# A nanobody against a HicB-like antitoxin

The target is a HicB-like antitoxin domain-containing protein from Lactobacillales.

Target sequence: MVIYYAVFNFAEDGINVVFPDLDNAATFGENMHEALYMAKDLLAGWLINAEDEKEAFPVPSDHLSIPVAPEDLLIPIEIDLAFYRKKFNSKPIKKTLTIPSYLNDLGNEAKINFSATLTEALKEKLEV

Starting nanobody, numbered sequentially rather than by an antibody scheme: EVQLVESGGGLVQAGGSLRLSCVASGIIIDDDYLAWYRQPPGNERDWVATIYEDRTGYADSVKGRFTVSRDNAKNTLYLQMNSLEPEDTATYYCWDLRNRIWGQGTLVTVSS

Computed backbone of the complex, before any changes:
Amino acid sequence: MVIYYAVFNFAEDGINVVFPDLDNAATFGENMHEALYMAKDLLAGWLINAEDEKEAFPVPSDHLSIPVAPEDLLIPIEIDLAFYRKKFNSKPIKKTLTIPSYLNDLGNEAKINFSATLTEALKEKLEV
Amino acid sequence: EVQLVESGGGLVQAGGSLRLSCVASGIIIDDDYLAWYRQPPGNERDWVATIYEDRTGYADSVKGRFTVSRDNAKNTLYLQMNSLEPEDTATYYCWDLRNRIWGQGTLVTVSS
Repeated sequence: MVIYYAVFNFAEDGINVVFPDLDNAATFGENMHEALYMAKDLLAGWLINAEDEKEAFPVPSDHLSIPVAPEDLLIPIEIDLAFYRKKFNSKPIKKTLTIPSYLNDLGNEAKINFSATLTEALKEKLEV
Repeated sequence: EVQLVESGGGLVQAGGSLRLSCVASGIIIDDDYLAWYRQPPGNERDWVATIYEDRTGYADSVKGRFTVSRDNAKNTLYLQMNSLEPEDTATYYCWDLRNRIWGQGTLVTVSS
């Protein structure tokens, strides 16, 4: 588990997220839930790349050393790197399932990508 | 080898427009975190815009004037800059955030 502070800047169209310790790397979300998800994703990607390049992680600043405007929030972003490394490196596998035949028929008529639909539903249910 | 190469910078009058390009080689930029940053003379690098999948985010100072986009077929990131102001003078860098790779930068000078 690692923690880095991010500055959340609230705009009319969403939330901008900046990591001062990651060379001001920035992301965004339409709301707090998405901004937190995107912040964790960016932080994980940054640190995993640094680890793969055999570079030291930036030293995390404490909350007192990061300047924050009055309307901004300073939010600690905690991630499990082992989890994110699995998430980023996972390869597709085959899984044999059964579904009701009427959904199979309707899905084929609508040209639904069953694998993509299942993946999306699982991500939502698992909150990943 | 992975490279990002910016182009399209130059001298422009205030109120003018420029379009910056960033061509990636050695990686496919589809669905990656790609961003534009700028470094004004004598200052630190500031975030300008980020694109991830079909979503975009902008710094408050450029909203409504700048547009980030990408063309996956050309493996190219773009920054359309309109209504340029002298405060937009900076070296502009494209950045692949996950791979932590910078381009060499392209200079934009906006004269009053």

All structures here are computed, and every effect on binding is a prediction, not a measurement.

## The helix at Met38 and Leu42

The first trial is Tyr33Met in CDR1, where the tyrosine rests on the target's Met38 and hydrogen-bonds to its Asp41. The variant is predicted to bind better and becomes the working design. Met33 gives up the hydrogen bond but reaches both Met38 and Leu42, so a flexible, nonpolar chain probably suits this hydrophobic stretch of helix.

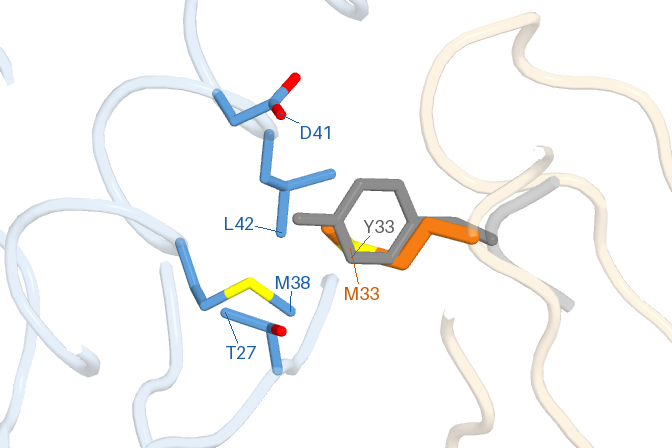
Tyr33Met near the target's Met38, Asp41 and Leu42, with the old side chain gray, the new one orange and target residues blue. The close-ups each come from a single predicted structure, whose polar contacts are dashed; some don't hold up in repeat predictions, and the text doesn't count them.

Leu97Met changes a CDR3 residue that sits against the target's Ala25. Predicted affinity is far lower, and leucine stays. Met97 meets Leu42 instead, while the binder's Trp95 loses the target's Asp23 and its Arg98 loses both Gly45 and the salt bridge to Asp41. Leucine's shape may help seat the whole loop.

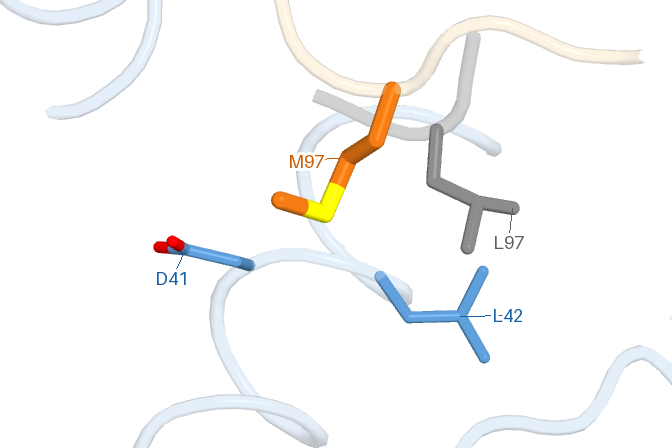
Leu97Met by the target's Asp41 and Leu42, with the old binder superimposed on the new pose.

## Around Phe28 and Asn49

Thr56Val alters a CDR2 residue that only grazes the target's Phe28. The predicted effect is positive, and the swap is kept. Valine is just as peripheral, though the binder's Thr50 now touches the target's Thr27. Replacing a hydroxyl with a methyl may settle the loop, but direct contacts explain little.

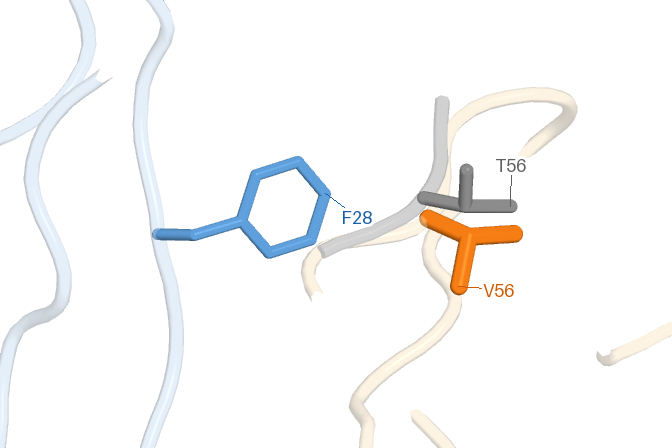
Thr56Val beside the target's Phe28.

The next trial pairs Tyr52Leu with the reversal Val56Thr, both in CDR2. Tyr52 leans on the target's Met38, and Val56 skirts its Phe28. The pair is far inferior by the score and is dropped. The new residues keep those contacts, and the binder even adds packing from Met33 to the target's Asp41 and from Lys63 to its Asp13. The contacts do not explain the result, although undoing the valine plausibly contributes.

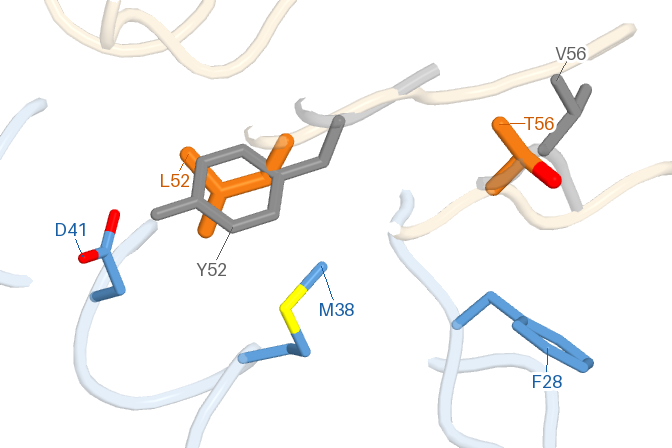
Tyr52Leu and Val56Thr with the target's Phe28, Met38 and Asp41.

Leu97Ile and Asn99Gln come together in CDR3, where Leu97 contacts the target's Ala25 and Asn99 brushes its Asn49. This variant is predicted to bind more weakly, so neither swap is retained. Gln99 remains marginal, while Ile97 trades Ala25 for Leu42, as methionine does. That recurring shift makes position 97 the likelier cause, but the trial cannot separate the two.

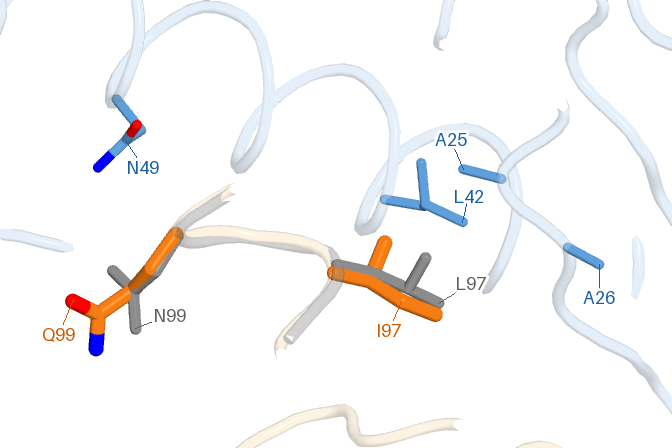
Leu97Ile and Asn99Gln among the target's Ala25, Leu42 and Asn49.

## Between the strand and the helix

Tyr52Gln is combined with Arg98Lys. Tyr52 lies on the target's Met38, while Arg98 forms a salt bridge with its Asp41 and covers Gly45. Predicted affinity is higher, and both swaps enter the working design.

Gln52 keeps Met38, adds packing on Phe28, and hydrogen-bonds to Thr27 and the Phe28 backbone, although the binder's Thr50 loses touch with Thr27. Lys98 preserves the salt bridge and lies along Asp41, Leu42 and Gly45. Both slimmer side chains may fit the surface more closely, but the gain belongs to the pair.

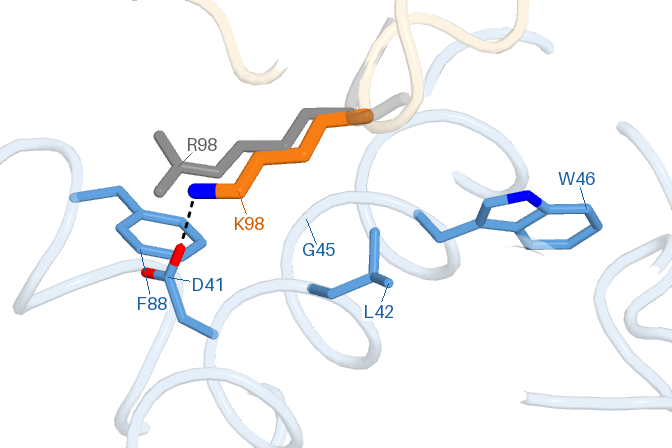
Arg98Lys against the target's Asp41, Leu42, Gly45, Trp46 and Phe88.

Asn99Arg revisits the residue on the fringe of the target's Asn49. Predicted binding is essentially unchanged, and asparagine remains. Arginine makes no more contact than its predecessor, which suggests that its charge finds no partner here.

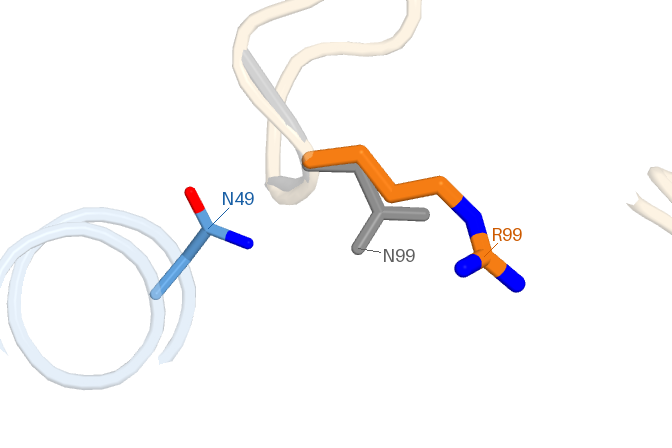
Asn99Arg near the target's Asn49.

## The strands at Phe28 and Asn16

Val56Thr is now tried alone, replacing the valine at the edge of the target's Phe28. The design is predicted to bind worse, so valine stays. Thr56 still scarcely meets the target, but the binder's Gln52 loses its packing on Phe28 and its hydrogen bonds to that strand. Valine is thus favored in two backgrounds, probably through its influence on the rest of CDR2.

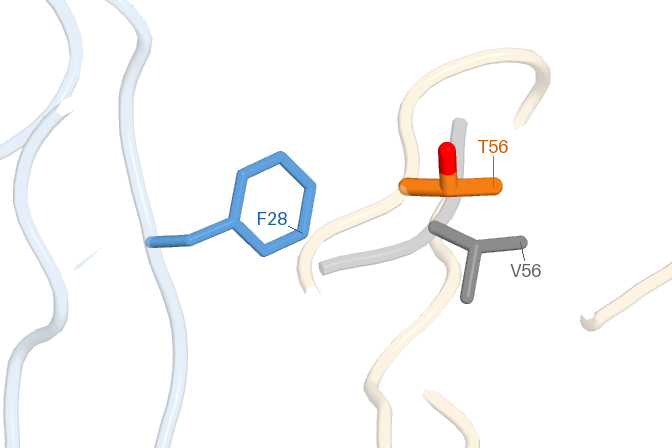
Val56Thr next to the target's Phe28.

Gly57Arg adds a side chain where CDR2 has only slight contact with the target's Phe28. The predicted effect is about neutral, and the swap is not adopted. Arg57 spreads over Asp13, Gly14, Asn16 and Phe28, forming a salt bridge with Asp13 and hydrogen bonds to its backbone and to Asn16. However, the binder's Glu53 ends up near the target's Glu34. That repulsion, or the cost of giving up glycine, may cancel the gains.

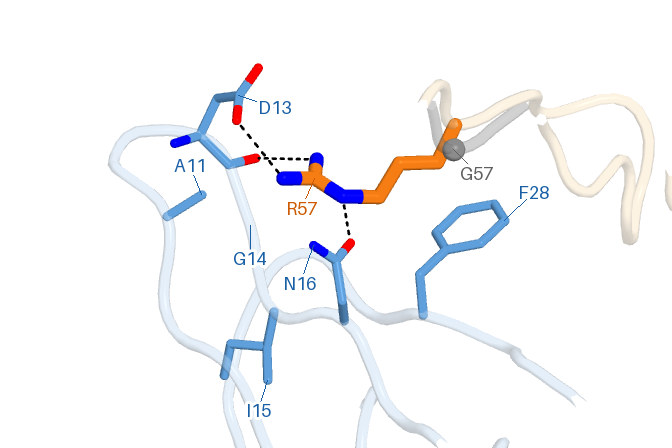
Gly57Arg with the target's Asp13, Gly14, Asn16 and Phe28.

Gly57Phe puts an aromatic ring on the same lightly engaged glycine. Predicted affinity falls far lower, and glycine is retained. Phe57 covers the same target residues as arginine but makes none of its polar bonds. Burying Asp13 and Asn16 under a nonpolar ring is a plausible penalty.

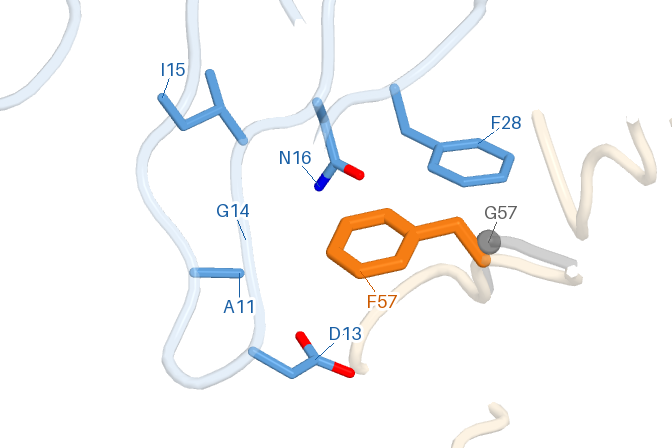
Gly57Phe over the target's Asp13, Gly14, Asn16 and Phe28.

## The acidic patch and the helical face

Arg55His is tried with Gly57Val. Arg55, in CDR2, lies against the target's Phe28 and Glu30 and forms salt bridges with Glu30 and Glu34, while Gly57 just skims Phe28. The variant is far inferior by the score and is set aside. It yields no reliable pose, so its contacts are unknown. A shorter, mostly neutral histidine would serve the glutamates poorly, and valine could strain the backbone, so either may be responsible.

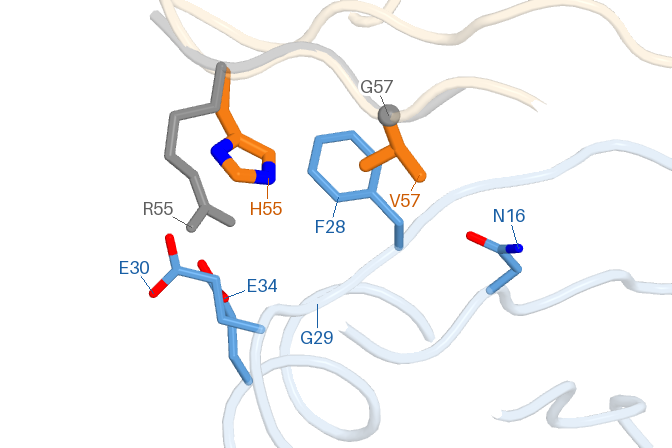
Arg55His and Gly57Val overlaid on the earlier pose, near the target's Asn16, Phe28, Glu30 and Glu34.

Thr50Ser and Arg100Leu affect separate patches. Thr50, in CDR2, hydrogen-bonds to the backbone of the target's Ala26 and touches Phe28. Arg100, in CDR3, stretches across the target's Trp46, Asn49 and Ala50, with a hydrogen bond to Asn49 and a salt bridge to Glu55. The predicted effect is strongly negative, and both swaps are discarded. The binder cannot be placed with confidence. Serine keeps a hydroxyl whereas leucine can make neither of arginine's polar bonds, so position 100 is the stronger suspect, though it is not tested alone.

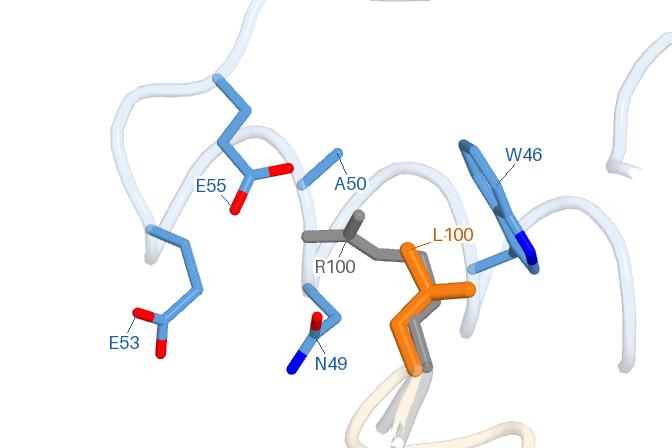
Arg100Leu superimposed on the earlier pose, with the target's Trp46, Asn49, Ala50 and Glu55.

Met33Phe and Leu97Tyr bring in two aromatic rings. Both old residues contact the target's Leu42, and Leu97 also reaches its Ala25. The variant is predicted to bind far more weakly, leaving the working design as it is. No dependable pose emerges. Two rigid rings may crowd the space around Leu42, but their separate effects are unknown.

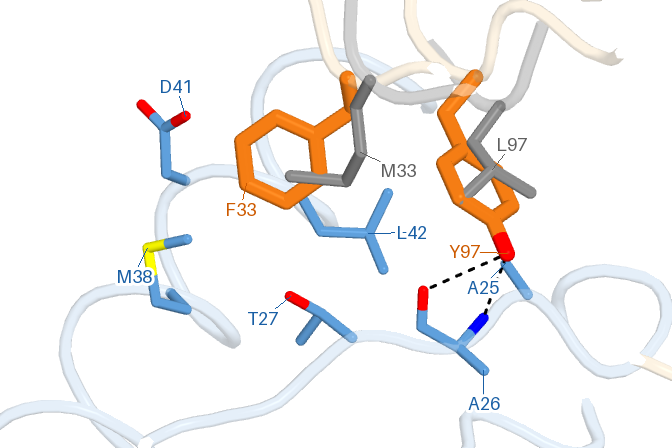
Met33Phe and Leu97Tyr around the target's Ala25, Met38, Asp41 and Leu42.

Arg55Lys is paired with Gly57Tyr, changing the arginine that bridges the target's Glu30 and Glu34 and the glycine bordering its Phe28. Predicted affinity is much lower, and the pair is rejected. Lys55 holds both salt bridges but no longer packs on Phe28 or Glu30. Tyr57 now lies on Phe28, and the binder's Gln52 loses its hydrogen bond to that residue's backbone. Given the phenylalanine result, the ring at 57 seems the likelier problem.

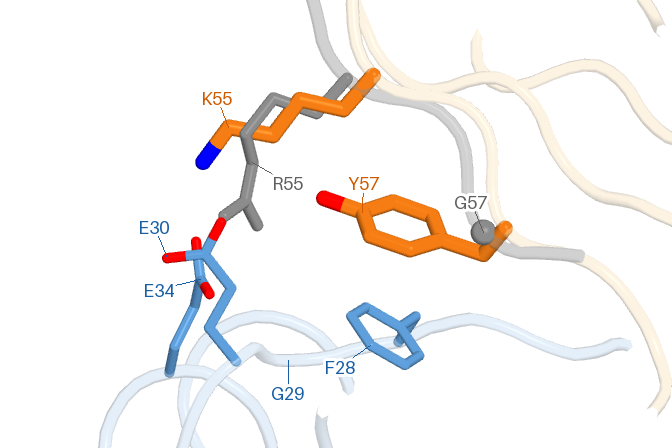
Arg55Lys and Gly57Tyr by the target's Phe28, Glu30 and Glu34.

## The strand from Ala26 to Phe28

Thr50Val removes the hydroxyl that bonds to the backbone of the target's Ala26, from a residue that also touches Phe28. It is predicted to bind worse, and threonine stays. Val50 packs on Ala26 and Phe28, and the binder's framework Arg45 gains a backbone hydrogen bond with the target's Asn24. Because valine and threonine are so alike in shape, the lost bond to Ala26 is the probable cost.

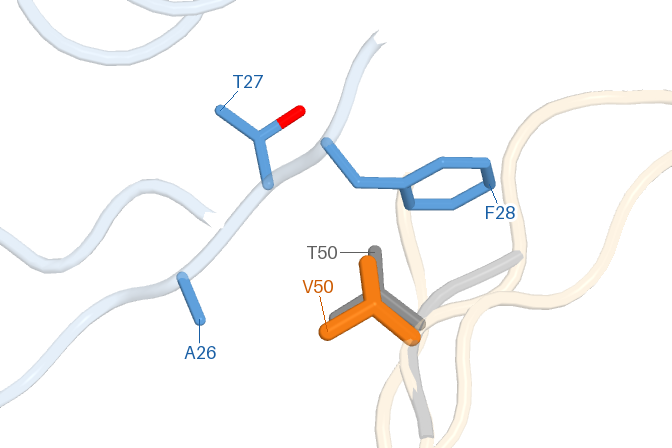
Thr50Val along the target's Ala26, Thr27 and Phe28.

Gln52Val replaces the residue that hydrogen-bonds to the target's Thr27 and Phe28 backbone while touching Phe28 and Met38. The two designs are about level by the score, and glutamine is kept. Val52 retains the packing without the hydrogen bonds, and the binder's Thr50 regains Thr27. Those bonds therefore appear replaceable, and contact with both Phe28 and Met38 may matter more.

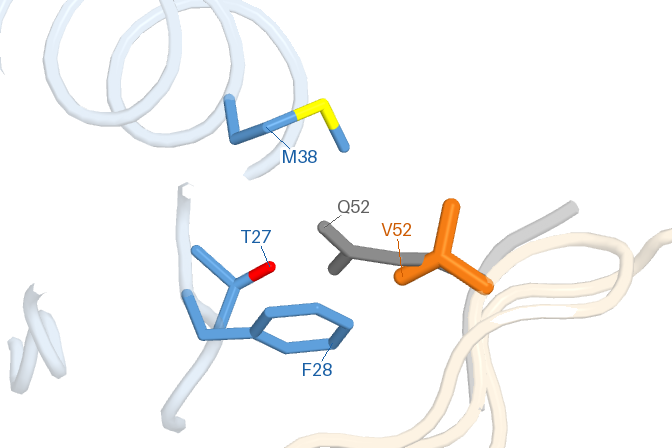
Gln52Val with the target's Thr27, Phe28 and Met38.

## The carboxylates at Glu30, Glu34 and Asp41

Arg55Tyr and Lys98Gly remove two positive charges. Arg55 pairs with the target's Glu30 and Glu34, and Lys98 pairs with its Asp41 while lying along the helix. The predicted effect is heavily negative, so neither swap is carried forward. The modeled placement is too uncertain to read contacts from. Losing salt bridges at both sites is a likely cause, though the share of each is unknown.

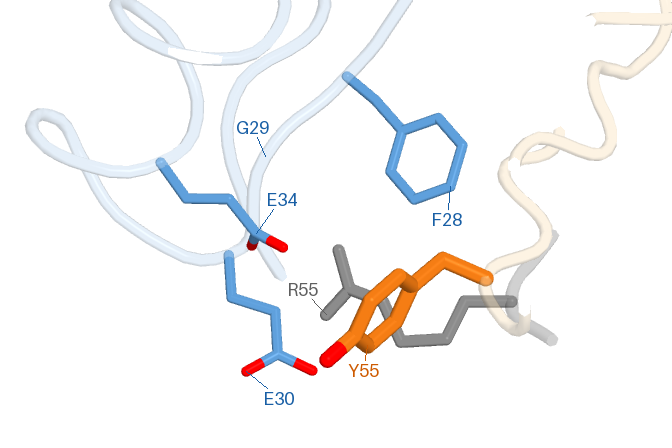
Arg55Tyr laid onto the earlier pose, beside the target's Phe28, Glu30 and Glu34.

Arg55Lys alone changes the residue that packs on the target's Phe28 and Glu30 and bridges Glu30 and Glu34. Predicted affinity is much the same, and arginine remains. Lysine reproduces all these contacts, suggesting that a long, positive chain is enough. This also points to Gly57Tyr as the main liability in their earlier pairing.

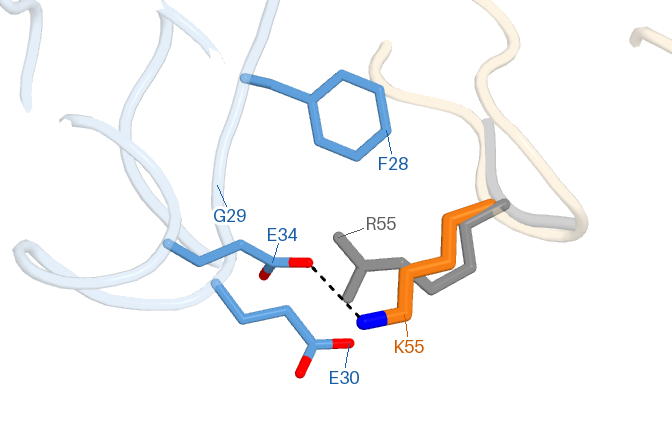
Arg55Lys facing the target's Phe28, Glu30 and Glu34.

## The interface as a whole

The best design overall carries Tyr33Met, Tyr52Gln, Thr56Val and Arg98Lys. It is predicted to bind far better than the starting nanobody, and its interface is modeled with confidence.

Final sequence: EVQLVESGGGLVQAGGSLRLSCVASGIIIDDDMLAWYRQPPGNERDWVATIQEDRVGYADSVKGRFTVSRDNAKNTLYLQMNSLEPEDTATYYCWDLKNRIWGQGTLVTVSS

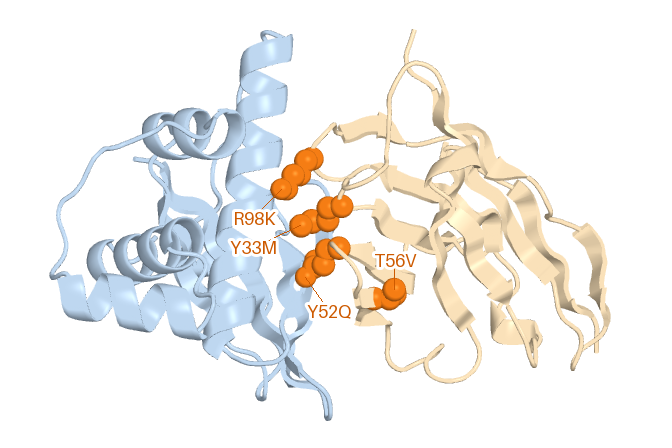
The final complex, with the target pale blue, the binder pale orange and side chains that differ from the start as orange spheres.

The predictions favor moderately sized nonpolar side chains around the target's Leu42 and Ala25, with methionine at binder position 33 and leucine at 97. Along the target's strand, they favor threonine at 50 for its bond to the Ala26 backbone, glutamine or valine at 52 to span Phe28 and Met38, and valine over threonine at 56.

The target's acidic residues appear to want long, positive partners: arginine or lysine at binder position 55 for Glu30 and Glu34, lysine at 98 for Asp41, and arginine at 100 for Glu55 and the neighboring helix. Evidence for 98 and 100 comes only from paired swaps. The binder's Tyr37, Trp47, Lys63 and Trp95 also support the modeled interface, reaching the target's Asn24, Asn16, Asp13 and Ala25 respectively, but none is varied.

The predictions argue against an aromatic ring at binder position 57, against replacing Leu97, and against stripping away the positive charges. Arginine at 57 or 99 brings no predicted gain, even where it adds many contacts.